Mutations at a nanobody interface with a Pseudomonas peptidase

The starting design is a 115-residue nanobody that sits against a helical surface of a Pseudomonas peptidase, touching it with all three CDR loops. Every structure here is a model, and every verdict comes from a computed assessment of the interface, with no affinity measured.

The target, which may be one domain of the enzyme: MALNKSTQELKKHLKGTATNLETTADEILKLASQMKEVDVTAVLQMVNRLYSDADQLKAYADEVRAKRIVRAKLP

The starting nanobody: QLQLVESGGGLVQAGGSMRLSCAASRNVDYYDMGWHRQAPGKQRELVAKIDDDDINYADSVKGRFTISRDNTKNTVYLQMNSLKVEDTAVYYCAAKGFGSDTWYWGQGTQVTVSS

Numbering runs sequentially along each chain, without an antibody scheme. In the nanobody's CDR1, R26 lies against target E22 and forms a salt bridge with target D26, while D29 pairs with target K15. Next to it, Y30 rests on target K15 and K58, and Y31 on target T19. CDR2 adds a salt bridge from D52 to target K15. In CDR3, F98 covers target G16, T102 meets target T23, and Y104 hydrogen bonds to target D26, which framework residue Q1 also touches. This design is the initial reference, meaning the best so far, on which each round is built and against which it is judged.

Round 1 combines D29E, G97L and F98Y. In the reference, D29 pairs with target K15, G97 grazes target T19, and F98 lies on target G16. Predicted affinity is far lower, and the variant cannot be placed reliably on the target. A leucine may crowd the spot where glycine approaches the helix, but the three mutations cannot be separated here.

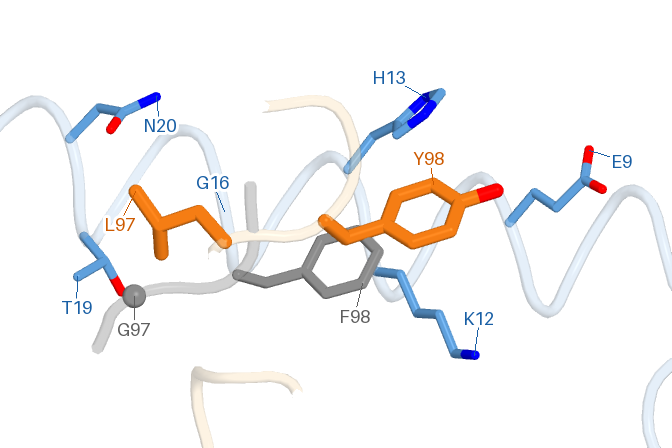
F98Y and G97L near target K12, G16 and T19, with old side chains gray, new ones orange and target residues blue. The close-ups each come from a single predicted structure, whose polar contacts are dashed; the text counts only contacts that most of the models share.

Round 2 makes Y30R, replacing a tyrosine that leans on target K15 and K58 and hydrogen bonds to target D62. The mutation is expected to hurt badly. No trustworthy pose emerges, though a positive charge between two lysines is a plausible source of repulsion.

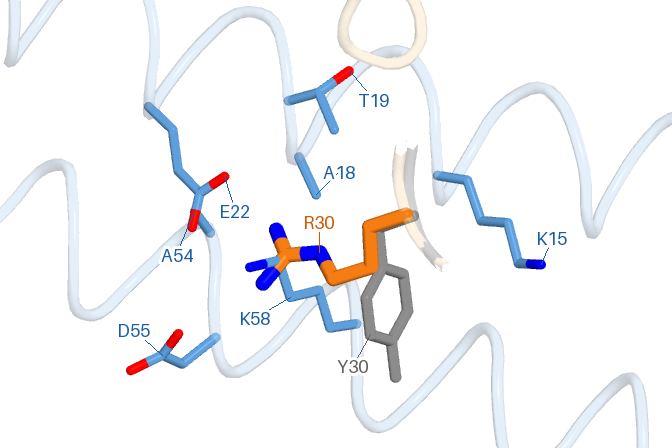
Y30R laid onto the earlier design's pose, near target K15, D55 and K58.

Round 3 changes three tyrosines through Y30D, Y31H and Y104H. They hydrogen bond to target D62, E22 and D26 respectively, and the first two also cover target K15, K58 and T19. The variant comes out far behind in the prediction, with no dependable binding geometry. Losing the broad CDR1 rings may remove too much contact surface, although no single mutation can be blamed.

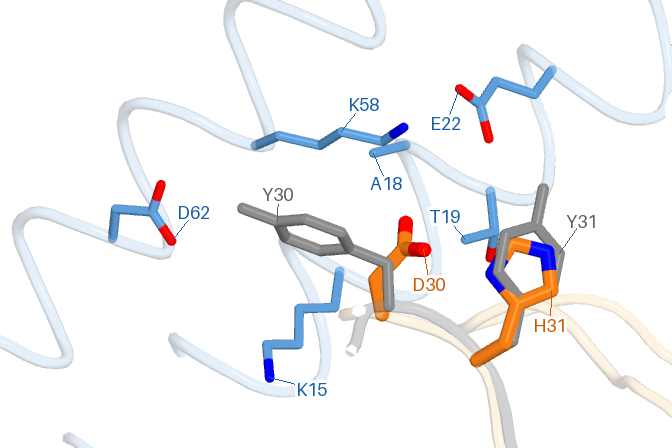
Y30D and Y31H laid onto the earlier design's pose, with target K15, T19, E22, K58 and D62.

Round 4 tries Y31V alone. The tyrosine sits on target T19 and offers a hydrogen bond to target E22. Valine is predicted to diminish binding sharply. The pose is too uncertain to read, but a short, branched side chain probably cannot span the distance the ring does.

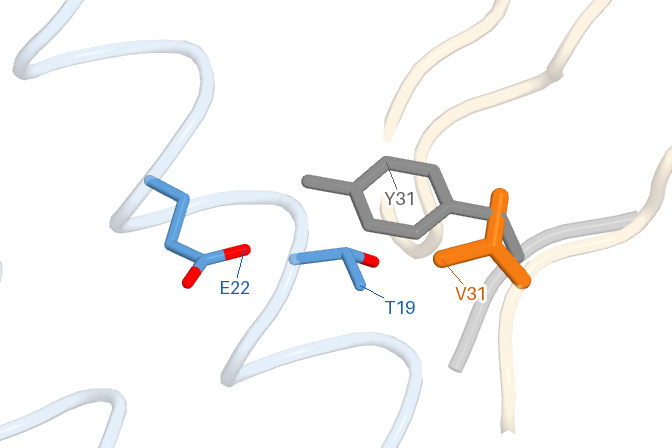
Y31V laid onto the earlier design's pose, beside target T19 and E22.

Round 5 brings together Y30F, Y31F and G97L, removing the hydroxyls that reach target D62 and E22 and enlarging the glycine near target T19. It underperforms severely in silico and finds no convincing placement. The missing hydroxyls could matter, but G97L also appeared in round 1, so crowding in CDR3 remains a candidate.

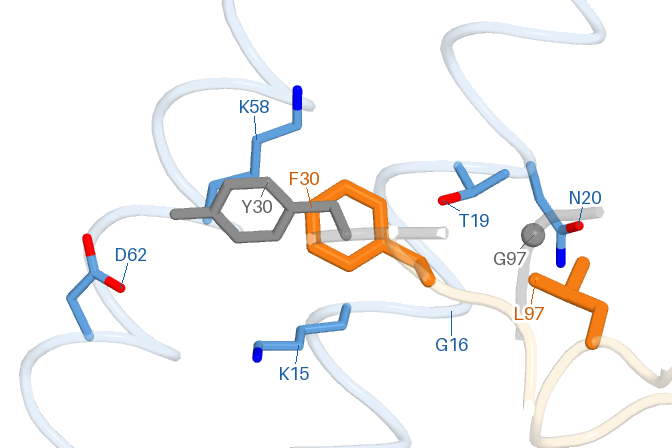
Y30F and G97L among target K15, G16, T19, K58 and D62.

In round 6, R26I replaces the arginine that runs along target E22 and pairs with target D26. Predicted affinity is much lower, and the complex is no longer modelled with confidence. This end of the site is acidic, and isoleucine presumably lacks both the reach and the charge to engage it.

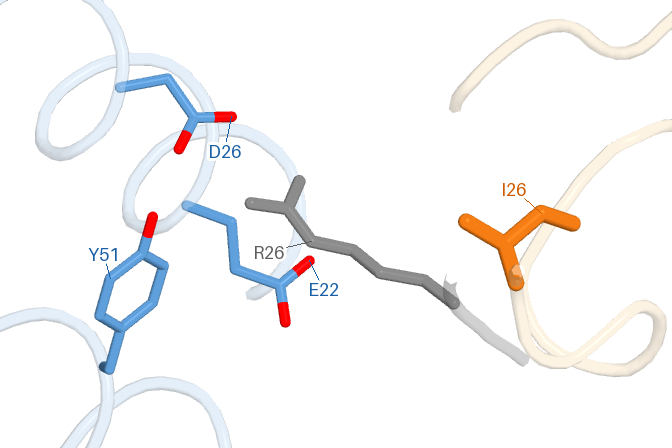
R26I with target E22, D26 and Y51.

Round 7 makes Y30M, again exchanging the ring that lies on target K15 and K58 and hydrogen bonds to target D62. The mutation is predicted to boost binding greatly, and this variant becomes the reference. Methionine keeps both lysine contacts without the hydrogen bond. Around it the interface adjusts: binder D51 gains a salt bridge to target K12, and F98 shifts from target G16 to K15, while binder D29 loses its salt bridge and Y31 its bond to target E22. A flexible, nonpolar chain may fit the lysines' hydrocarbon stems better than a rigid ring, letting CDR2 settle closer. The result also suggests that round 4 suffered more from losing the ring than the hydroxyl.

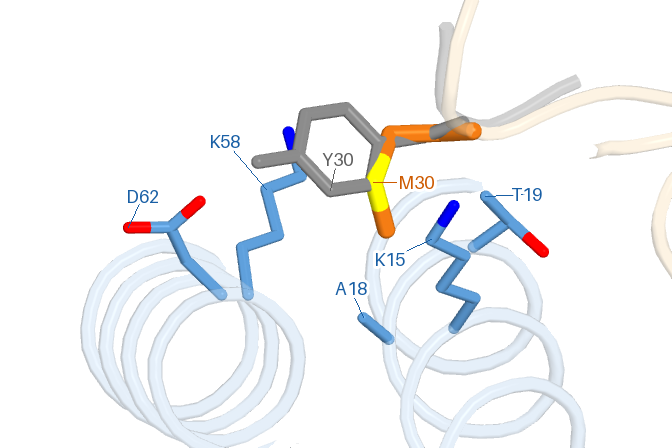
Y30M with target K15, A18, T19, K58 and D62.

Round 8 adds N27S to the M30 design, at an asparagine that only brushes target K58. Predicted affinity is essentially unchanged, so the reference stays. Serine makes no persistent contact, and the original touch probably contributes little.

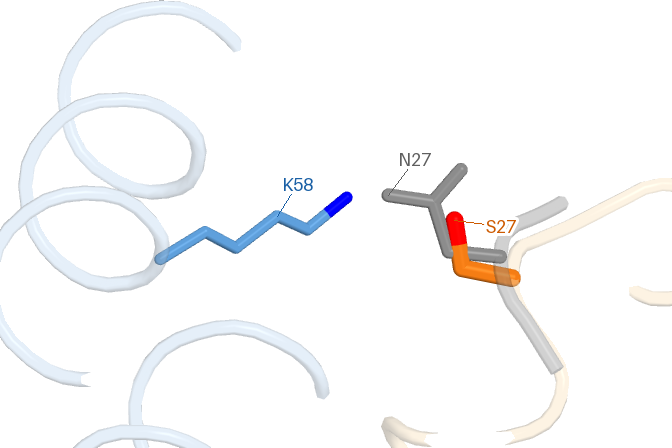
N27S beside target K58.

Round 9 tests M30T on the methionine nestled against target K15 and K58. Threonine comes out far behind in the prediction. It still touches both lysines and even hydrogen bonds to target T19 through side chain and backbone. Binder R26 and Y31 gain polar contacts with target E22, and Y104 settles on target T23. However, the backbone hydrogen bonds from Q1 to target D26 and from D29 to target K15 disappear, as does the salt bridge from D51 to target K12. The shorter residue may draw the nanobody into a poorer seat, where added hydrogen bonds do not make up for the losses.

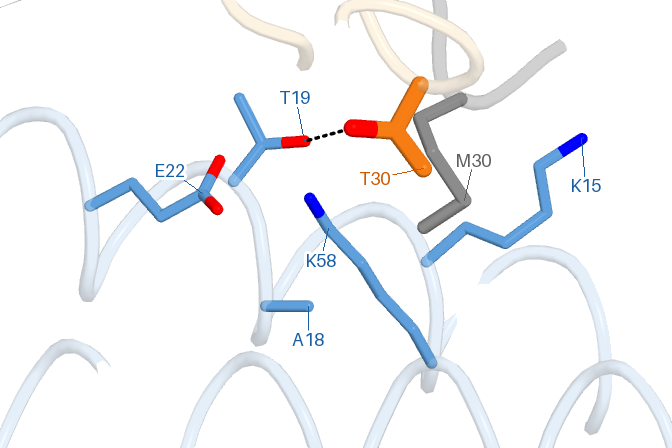
M30T with target K15, T19, E22 and K58.

Round 10 combines D29G, F98M and Y104I. In the current reference, D29 has a backbone hydrogen bond with target K15, F98 lies across target K12 and K15, and Y104 hydrogen bonds to target T23. Together the mutations are expected to hurt a great deal, and no reliable pose remains. Glycine might loosen CDR1 and methionine might cover the lysines less well than a ring, but their shares are unknown.

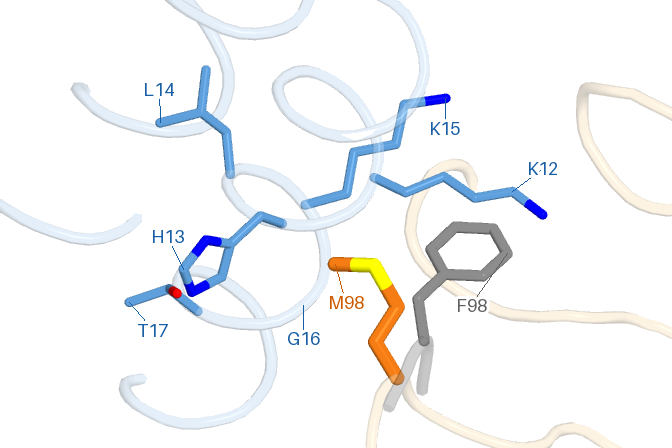
F98M laid onto the earlier design's pose, along target K12 through T17.

Round 11 takes F98Y by itself, adding a hydroxyl to the ring on target K12 and K15. The variant performs about level in silico and is not kept. Tyrosine holds the contact with target K15 but not K12, and binder Q1 loses its backbone bond to target D26. Either ring seems acceptable in this background, which hints that the trouble in round 1 lay with the other mutations.

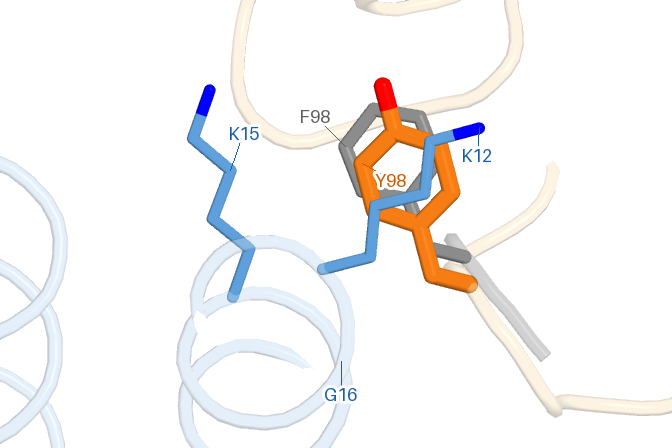
F98Y against target K12, K15 and G16.

Round 12 makes D51R, D52Q and Y104N. D51 pairs with target K12, D52 with target K11 and K15, and Y104 hydrogen bonds to target T23. The combination is predicted to diminish binding drastically, leaving the nanobody's position unresolved. Reversing one negative charge and removing another opposite a cluster of lysines is the likeliest cause, though Y104N cannot be excluded.

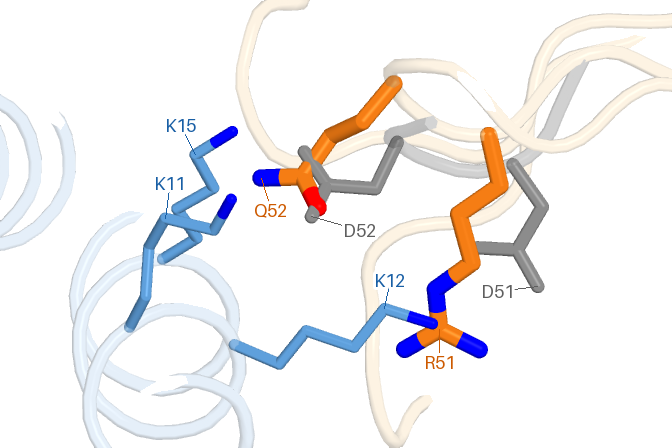
D51R and D52Q laid onto the earlier design's pose, facing target K11, K12 and K15.

Round 13 combines D54E, G99S and Y104H. Neither D54 nor G99 has a lasting contact, while Y104 bonds to target T23. Predicted affinity is higher, and all three mutations pass into the reference. S99 now rests on target G16 and makes a backbone hydrogen bond with target N20. E54 and H104 make no consistent contact, and Q1 loses its backbone bond to target D26. The new CDR3 foothold is an appealing explanation, but G99S is never tested alone.

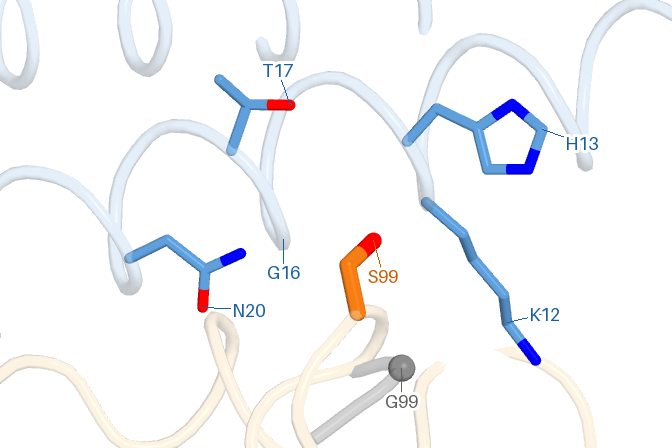
G99S near target H13, G16, T17 and N20.

Round 14 makes W103T, at a CDR3 tryptophan with no stable hold on the target. The variant outperforms the reference in silico and replaces it. Threonine does not engage the target either. Elsewhere, binder D53 trades its salt bridge with target K12 for one with K11 and comes against target Q8, while M30 loses a contact with target T19. Local contacts do not explain the gain, which may come indirectly from a change in loop shape.

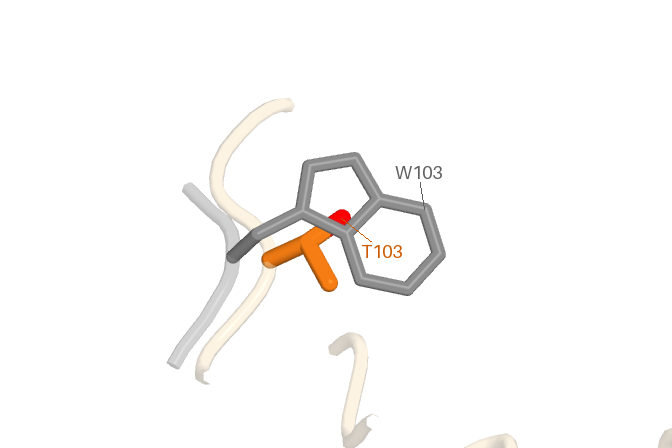
W103T, with no target residue close enough to be drawn.

Round 15 tries D53H on the aspartate that now meets target Q8 and pairs with target K11. Predicted affinity is lower, so the aspartate stays. Histidine only skims target Q8 and K12, although M30 regains its contact with target T19. A mostly neutral ring is probably a poor substitute for a carboxylate beside these lysines.

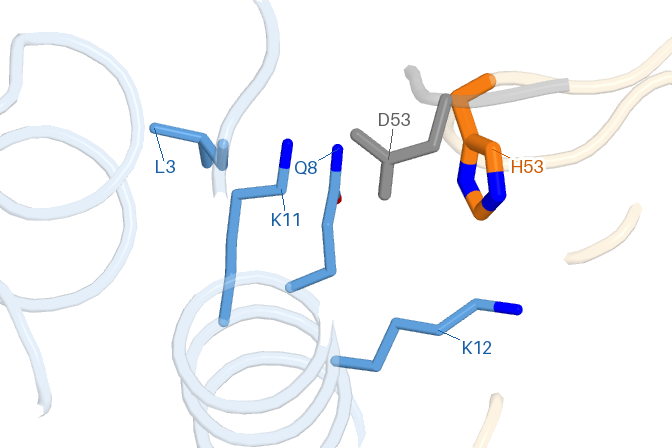
D53H with target L3, Q8, K11 and K12.

Round 16 makes S99A, where serine lies on target G16 and has a backbone hydrogen bond with target N20. The two come out about even in the prediction, and serine is retained. Alanine preserves both contacts, suggesting that the hydroxyl is dispensable.

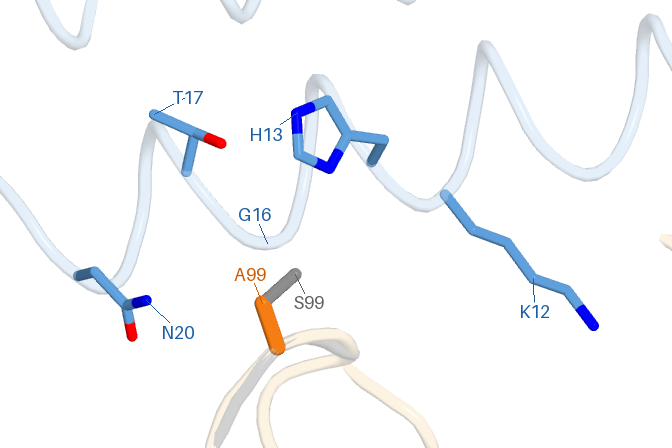
S99A near target H13, G16, T17 and N20.

The best design overall is the one from round 14. It carries Y30M, D54E, G99S, W103T and Y104H, has a confidently modelled interface, and comes out far ahead of the start in the prediction.

Its sequence: QLQLVESGGGLVQAGGSMRLSCAASRNVDMYDMGWHRQAPGKQRELVAKIDDDEINYADSVKGRFTISRDNTKNTVYLQMNSLKVEDTAVYYCAAKGFSSDTTHWGQGTQVTVSS

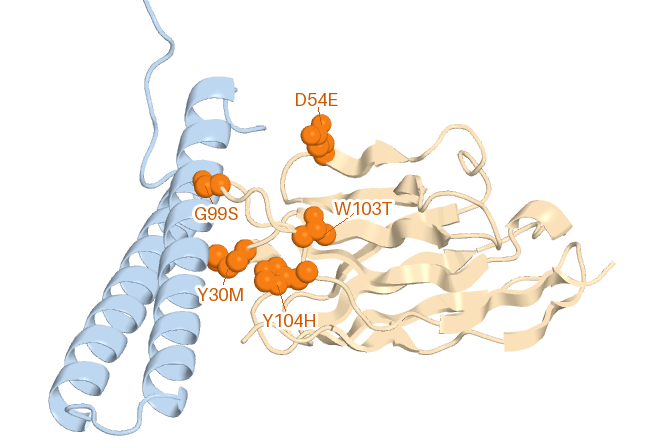
The whole final complex, with the target pale blue, the binder pale orange and the side chains that differ from the start as orange spheres.

The predictions favor a binder that matches the two differently charged ends of this site. Target K11, K12 and K15 call for acidic side chains, supplied by binder D51, D52 and D53, while target E22 and D26 suit the long, positive arginine at binder position 26. Between them, the favored contacts are largely nonpolar: methionine at 30 against target K15 and K58, tyrosine at 31 on target T19, and phenylalanine or tyrosine at 98 on target K15. Serine or alanine at 99 fits against target G16, leaving the hydrogen bond with target N20 to the backbone. Binder positions 103 and 104 need no direct contact.

The changes to avoid, by the same predictions, are arginine or threonine at 30, valine at 31, isoleucine at 26, and loss of negative charge from 51 through 53. Glycine at 97 is also safer kept, though the evidence there, as at 51 and 52, comes only from combined mutations.